# Replacements in a minibinder against a bacterial ribose-5-phosphate isomerase C-terminal domain-containing protein

The starting design was a 90-residue minibinder with three helices and one strand. It sat with its strand hydrogen-bonded between strands of the target, a bacterial ribose-5-phosphate isomerase C-terminal domain-containing protein (possibly a single domain of it).

Target sequence: MILHALEKVASEKGFSVDNYGMYSAEDQCQLTYVQVGILAAVLLNAGAADYVITGCGTGEGAMLACNSFPGVICGHVEDALDAYTFAQINDGNAIAIPFAKGFGWGGELNLEYIFEKLFAEESGQGYPRERAVPEQRNKRILDEVKK

Starting design: RRRFRFDDEDDEEEFEYWRRLFEFYVELEEESGGDGLLYAIVNESMTSEEVLERLERFQQKFKDRGMDEDAEQAQRVIDYLKRAQERQRQ

In silico complex, binder last:
Amino acid sequence: MILHALEKVASEKGFSVDNYGMYSAEDQCQLTYVQVGILAAVLLNAGAADYVITGCGTGEGAMLACNSFPGVICGHVEDALDAYTFAQINDGNAIAIPFAKGFGWGGELNLEYIFEKLFAEESGQGYPRERAVPEQRNKRILDEVKK
Amino acid sequence: RRRFRFDDEDDEEEFEYWRRLFEFYVELEEESGGDGLLYAIVNESMTSEEVLERLERFQQKFKDRGMDEDAEQAQRVIDYLKRAQERQRQ
Repeated sequence: MILHALEKVASEKGFSVDNYGMYSAEDQCQLTYVQVGILAAVLLNAGAADYVITGCGTGEGAMLACNSFPGVICGHVEDALDAYTFAQINDGNAIAIPFAKGFGWGGELNLEYIFEKLFAEESGQGYPRERAVPEQRNKRILDEVKK
Repeated sequence: RRRFRFDDEDDEEEFEYWRRLFEFYVELEEESGGDGLLYAIVNESMTSEEVLERLERFQQKFKDRGMDEDAEQAQRVIDYLKRAQERQRQ
């Protein structure tokens, strides 16, 4: 469901997707939302990932855990508007999707729209466009605050 | 983009940051049950082999300093990433 939509958009954009979550009954350990945040920080800061797509039931735990670490700026995303504005205003490198709230009828399309808008343009170009410079300045300051 | 350097030999704050990340990961390994998703988007990133080598070099710094418990904690994170990467190939 989420992975399928992500792989479809990734294929169209020419990037690949690696799955670091282990949900099969054959796995010895399934990730808690705190472990997700720790591993997201490792992946992004070690250079194994350019972006991270995460989530949990509400998405709040994953977002909080991710944002507890320098080098990770994670947005809570429920729809394409969230995705686009987070990408352009906040210039982050992770999102958390709340999957227990359900996606309803057409949920696979909503996920595709999320990923299409998340990656539609180069990140951090501003929204609205005339706000790009102050938003980029705020991002730089946020990076310093989080170190 | 901007990334916190993983193998920063010249910044004691970053060294301590990574040490604590590995410690916290291991503390949570005894938990069972979770529903967290973790998908990595790879476009300009290093290969998985290069990342593992970098992590192993950082782990060696723990060993060189006599920090054996921290080196073992780093190994558990490295092992998790290895297993995940092996599943991508299958």

Along the binder's strand, L38 faced target Y20, L31, L39, A40 and V52, while Y39 and I41 lay against a hydrophobic surface around target L6 and I53. The first helix followed the target helix spanning V34 to N45, and the third covered target Y20. All structures and binding changes described here were predicted by computation, not observed in experiments.

Each mutant was compared with the parent sequence, meaning the best design up to that point. Replacements always refer to the binder.

## 1. F6H+E29K+A40S+Y80N

Binder F6 rested on target A46, and E29 grazed target Q35. Binder A40 and Y80 both met target Y20, with A40 also pairing with target D18 and Y80 covering target L31 and L39. The predicted effect was strongly negative, and no reliable pose emerged. Losing the large Y80 ring may have mattered, but its effect was not isolated.

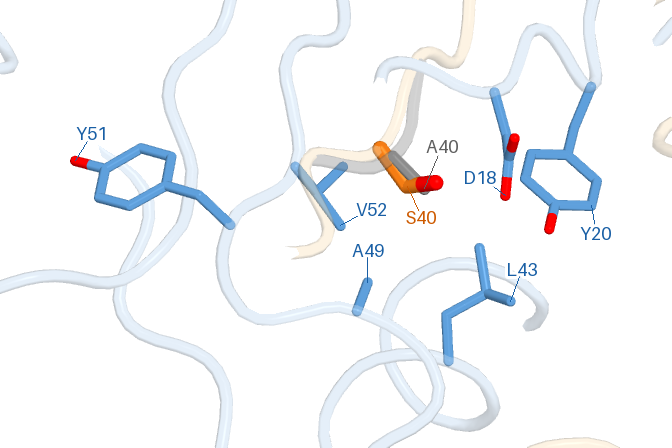
A40S near target D18, Y20 and L43, with the old side chain gray, the new one orange and target residues blue. Only one of the repeated predictions is pictured each time, with dashes for its possible hydrogen bonds; the text goes by what most predictions agree on, which may be fewer bonds.

## 2. V42R

Binder V42, on the strand, held target S16 through backbone hydrogen bonds. Predicted affinity was higher with arginine, and this mutant became the parent sequence. R42 kept the backbone pairing, lay along target S16 and formed a salt bridge with target D18. The gain probably came from a long, positive side chain reaching a carboxylate that valine could not engage.

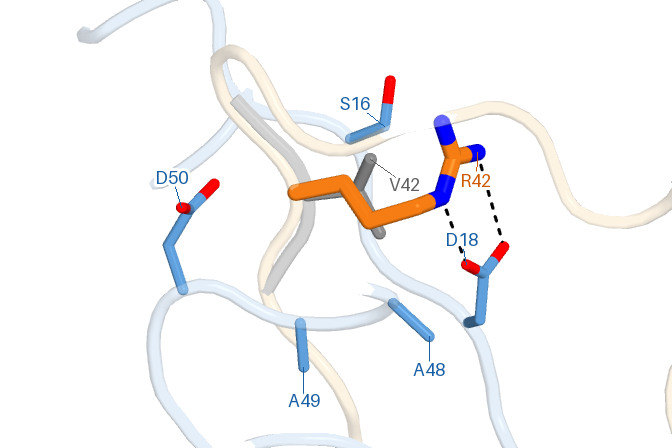
V42R beside target S16 and D18.

## 3. L38F

Binder L38 paired with the backbone of target Y20 and G21, its side chain among target Y20, L31, L39, A40 and L43. The modelled interaction got stronger, and L38F was carried forward. Phenylalanine retained these contacts and also reached target V36 and V52, suggesting that the ring filled this hydrophobic pocket more completely.

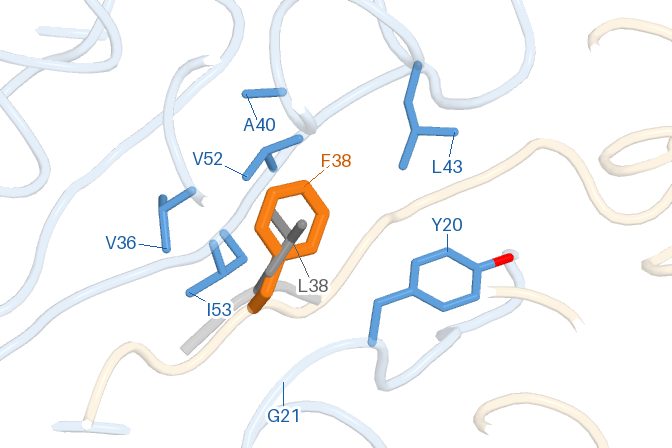
L38F among target Y20, V36, L43 and V52.

## 4. F24L+G34D+G36I+I41V

In the first helix, F24 brushed target I38. In the following loop, G34 skimmed target Q30 to T32 and G36 paired with the backbone of target L31. On the strand, I41 contacted target L6, F15, Y51 and I53. The predicted effect was positive, and all four replacements entered the parent sequence.

L24 settled against target I38. D34 took over the pairing with target L31, touched T32 and hydrogen-bonded to the Y33 backbone. I36 paired with target M22 and contacted C29, Y33 and V36, while V41 no longer reached target I53. Better anchoring of the loop is a plausible reason, although no single replacement can be credited.

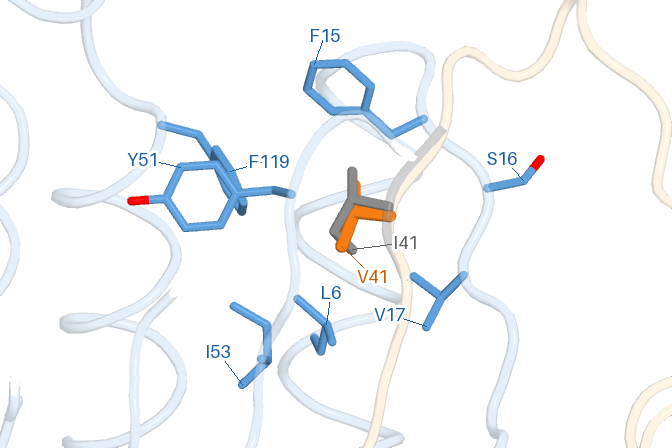
I41V near target L6, F15, Y51 and I53.

## 5. L24M+Y39S+R42K+V51F

Binder L24 touched target I38, Y39 spread across target I2, L3, L6, V17, N19 and I53, R42 bridged to target D18, and V51 met target A48. This mutant had lower predicted affinity. S39 hydrogen-bonded to target N19 but lacked the ring's packing, and M24 only grazed target I38. K42 kept the salt bridge, and F51 added target V42, L43 and A46. The lost packing may have outweighed those additions.

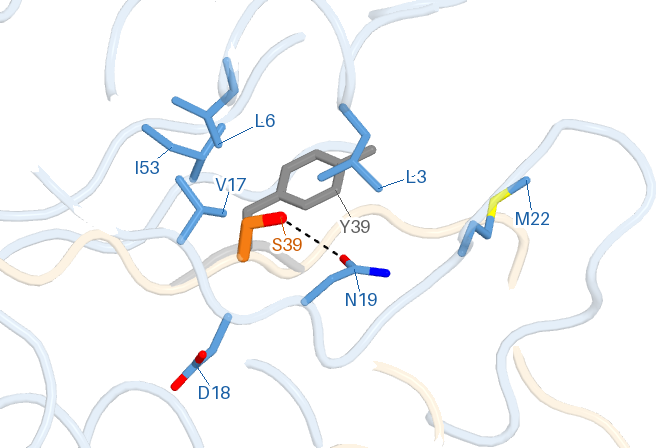
Y39S near target L3, L6, N19 and I53.

## 6. F38Y

Binder F38 occupied the pocket lined by target Y20, L31, V36, L39, A40, L43 and V52. With tyrosine, the modelled interaction became far weaker, and the binder could not be placed with confidence. The added hydroxyl probably found neither room nor a hydrogen-bond partner in this largely nonpolar space.

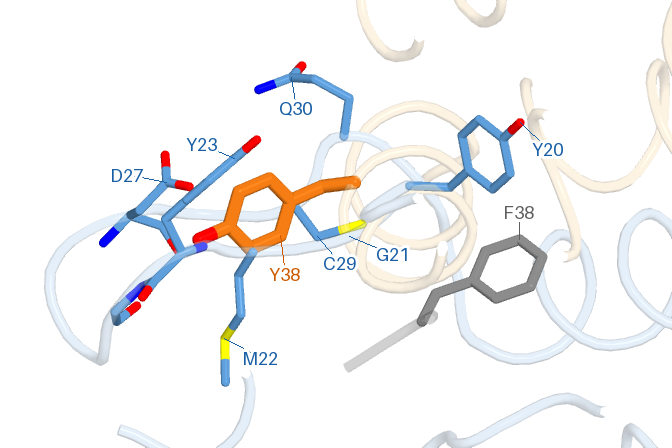
F38Y laid onto the parent sequence's pose, near target Y20, G21, M22 and C29.

## 7. F6Y

Binder F6, in the N-terminal loop, had no persistent target contact in the parent sequence. The predicted effect was negative. Y6 had none either, though elsewhere binder Y25 and F38 lost contact with target L31. The local contacts did not explain the result.

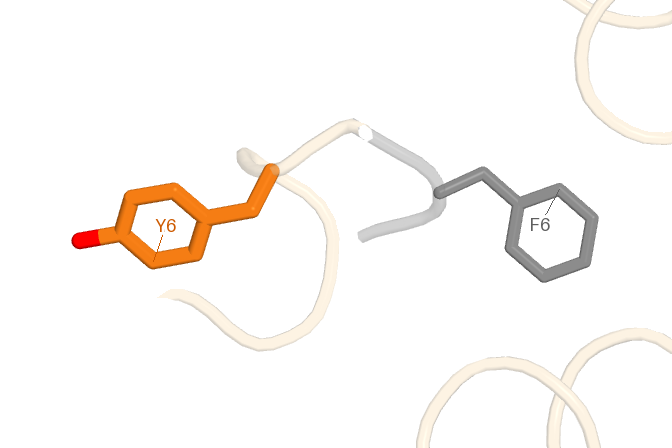
F6Y with the parent binder laid onto the mutant's pose and no target residue close enough to draw.

## 8. V41T

Binder V41 lay against target L6, F15 and Y51 and paired with the backbone of target D50 and Y51. Predicted affinity was much lower, and no dependable pose was found. Threonine has nearly the shape of valine but exchanges a methyl for a hydroxyl, so the likely cost was burying a polar group on a hydrophobic surface.

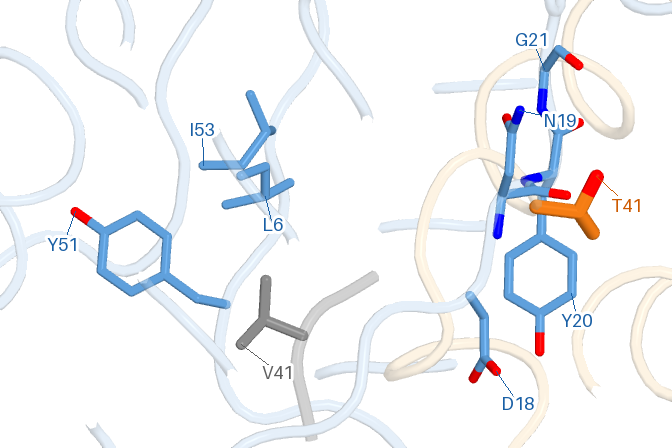
V41T laid onto the parent sequence's pose, near target L6, Y51 and I53.

## 9. Y39S

Binder Y39 covered target I2, L3, L6, V17, N19 and I53. Replacing it alone weakened the modelled interaction. Serine kept the backbone pairing with target I53 and hydrogen-bonded to N19, which apparently did not make up for the ring's broad packing. This replacement may therefore have contributed to the outcome of mutant 5.

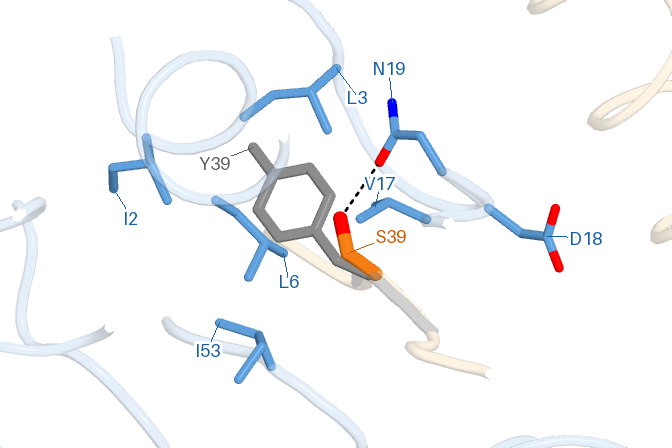
Y39S among target I2, L3, L6, V17 and N19.

## 10. E44D

Binder E44, just beyond the strand, paired with the backbone of target G14 and lay against G14 and F15. Predicted affinity was lower for this mutant. D44 lost those contacts and only brushed target D50. With the charge unchanged, the shorter side chain or its different backbone preferences were the likely cause.

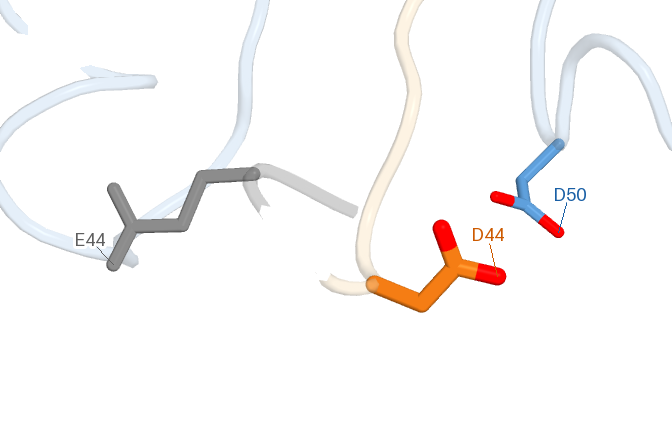
E44D near target D50, with the parent binder laid onto the mutant's pose.

## 11. E29R

Binder E29, in the first helix, made only glancing contact with target Q35. Reversing its charge had a negative predicted effect. R29 was equally peripheral, while binder L24 lost target I38 and binder L37 lost its packing against target T54. No direct contact accounted for the decline.

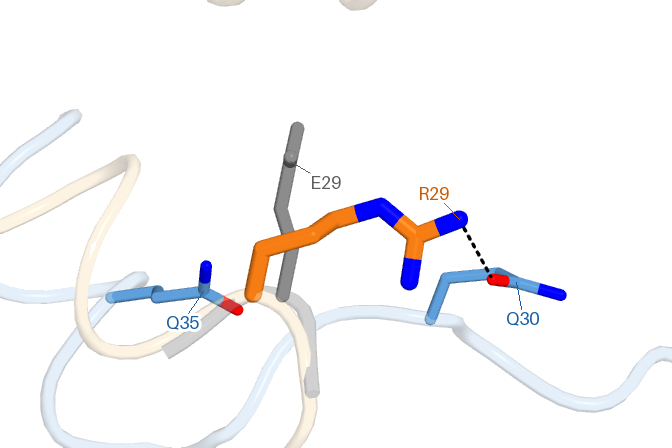
E29R near target Q30 and Q35.

## 12. F4Y+Y25F+M46F+L81I

Binder F4 grazed target N45, M46 touched target A48 and L81 rested on target Y20. Binder Y25, in the first helix, contacted target L31, Q35, I38 and L39. The modelled interaction got much weaker, leaving no trustworthy pose. Although the replacements were fairly conservative, the loss was large and could not be assigned to any one of them.

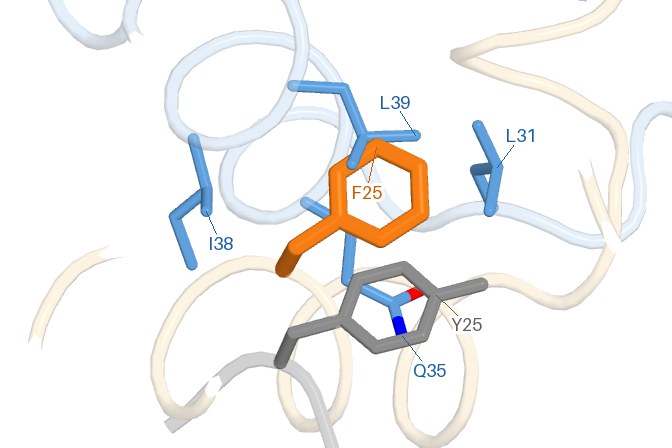
Y25F laid onto the parent sequence's pose, beside target L31, Q35, I38 and L39.

## 13. G33V

Binder G33, in the loop before the strand, lightly touched target C29 to T32. The predicted effect was large and negative. V33 pressed against target Q30 and L31, but binder D34 lost target T32 and binder Y25 lost target L31 and L39. Glycine may permit a loop shape that a branched side chain disturbs.

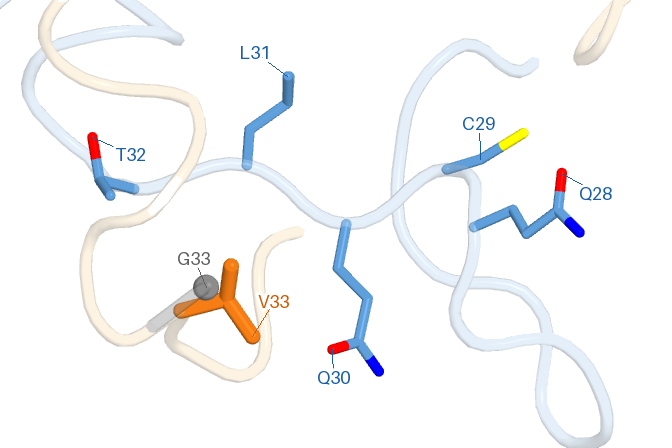
G33V beside target C29, Q30, L31 and T32.

## 14. R3K

Binder R3, near the N-terminus, had no lasting contact with the target. Predicted affinity was essentially unchanged, and the parent sequence was retained. K3 merely brushed target N45, consistent with a charge-preserving exchange at the edge of the interface.

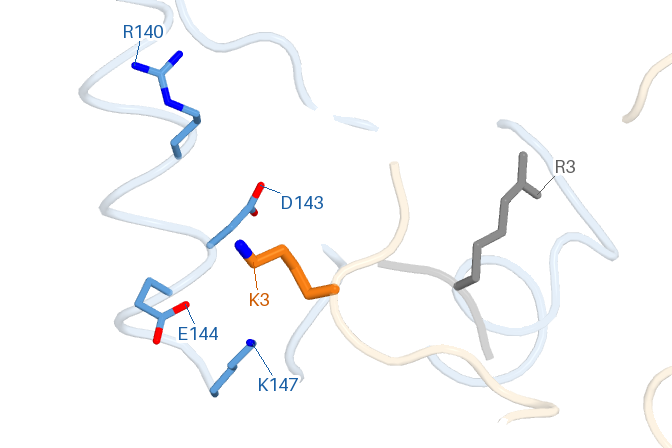
R3K near target D143, E144 and K147, with the parent binder laid onto the mutant's pose.

## 15. D34P

Binder D34 hydrogen-bonded to the backbones of target L31 and Y33 and rested on T32. Proline made the modelled interaction weaker. P34 kept only a marginal contact with target L31. Proline lacks both a backbone NH and a polar side chain, which probably explains the lost hydrogen bonds, and its ring may also have constrained the loop.

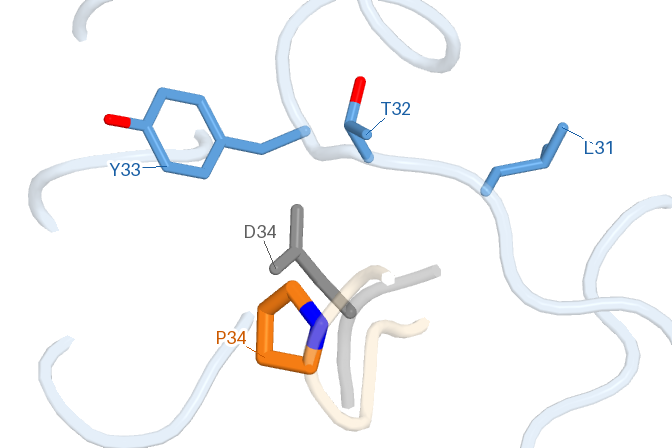
D34P beside target L31, T32 and Y33.

## 16. R1V+V51Y+L55Y+R87E

Binder R1 had no stable contact, while V51 and L55 in the second helix touched target A48 and V42, respectively. Binder R87 met target Y23 and formed a salt bridge with D27. Predicted affinity was far lower.

V1 reached target D143, Y51 stayed on target A48, and Y55 added target A46. E87 placed a negative charge near target D27. That repulsion and crowding by the tyrosines were both possible causes, but they were not separated.

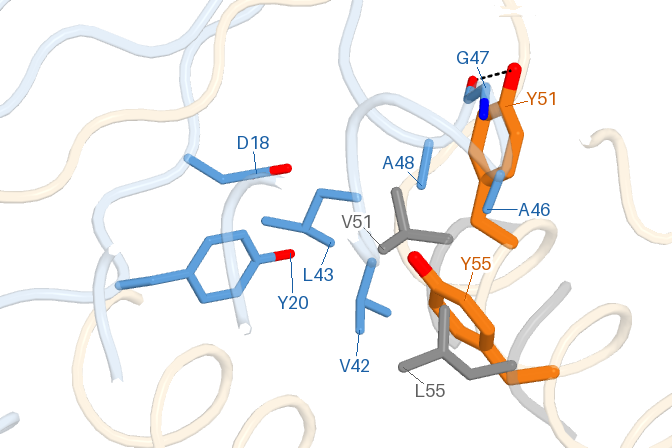
V51Y+L55Y near target V42, L43, A46 and A48.

## 17. R1Q

Binder R1 did not engage the target consistently. The predicted effect of glutamine was neutral, and it was not carried forward. Q1 likewise stayed free of steady contacts, although binder R3 came near the like charge of target K147. The first residue appeared to matter little.

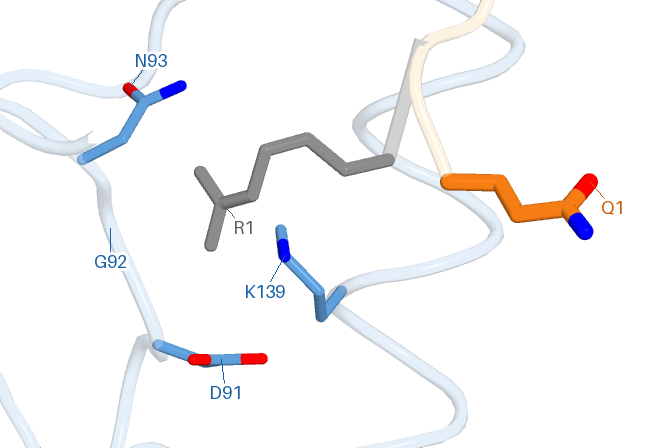
R1Q with target D91, G92, N93 and K139.

## 18. R1P+W18F+A40I+L81V

Binder R1 lacked a regular partner, and W18 in the first helix covered target A41, V42 and N45. Binder A40 and L81 both touched target Y20. The modelled interaction was much weaker.

P1 remained unengaged, F18 lost target A41, and V81 stayed on target Y20. I40 reached target L43 and A49, while binder L24 and Y25 lost target I38 and L31, respectively. Extra bulk on the strand may have shifted the binder, though the other replacements could also have been responsible.

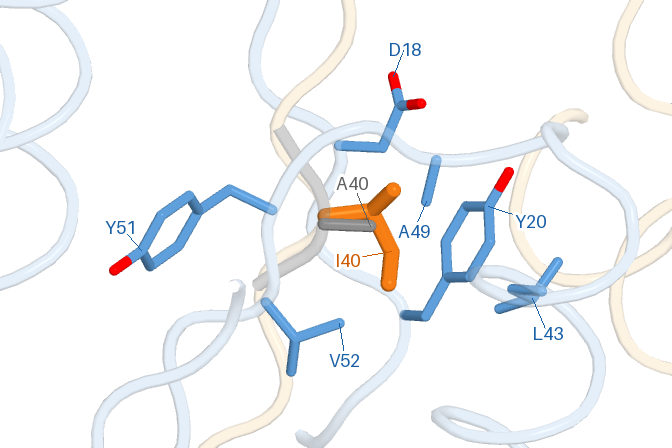
A40I among target Y20, L43, A49 and V52.

## The final design and what the target favors

The best design was mutant 4, which carried F24L+G34D+G36I+L38F+I41V+V42R relative to the start. Its predicted affinity was far higher than that of the starting design, and its interface was modelled with confidence.

Final design: RRRFRFDDEDDEEEFEYWRRLFELYVELEEESGDDILFYAVRNESMTSEEVLERLERFQQKFKDRGMDEDAEQAQRVIDYLKRAQERQRQ

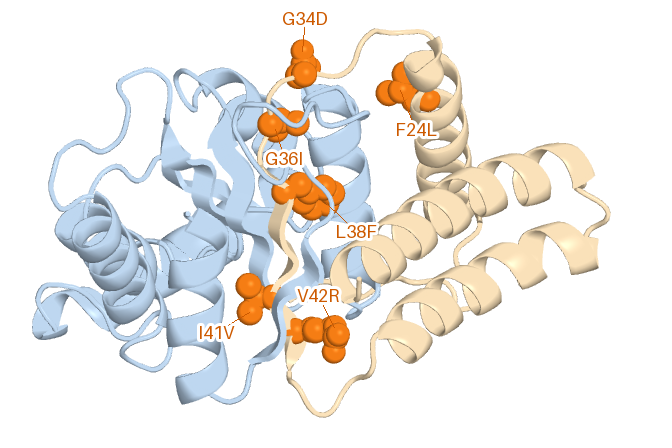
The whole final complex, with the target pale blue, the binder pale orange and side chains that differ from the start as orange spheres.

The predictions favor a binder whose strand, at positions 37 to 42, pairs with the target's backbone and covers the hydrophobic surfaces beside it. They favor phenylalanine at 38, a broad ring such as tyrosine at 39, a nonpolar branched residue at 41, and a long positive side chain at 42 to meet target D18. Alanine remains the safest choice at 40, although alternatives were tried only in combination.

Around the strand, the predictions favor glycine at binder position 33 and glutamate at 44, along with L24, D34 and I36, which arrived together with V41. Binder W18, Y25 and Y80 supply aromatic packing from the helices, and R87 complements target D27, though none was tested alone.

The predictions argue most clearly against hydroxyl groups at binder positions 38 and 41 and valine at 33. They also disfavor serine at 39, proline at 34, aspartate at 44 and, for less evident reasons, tyrosine at 6 and arginine at 29.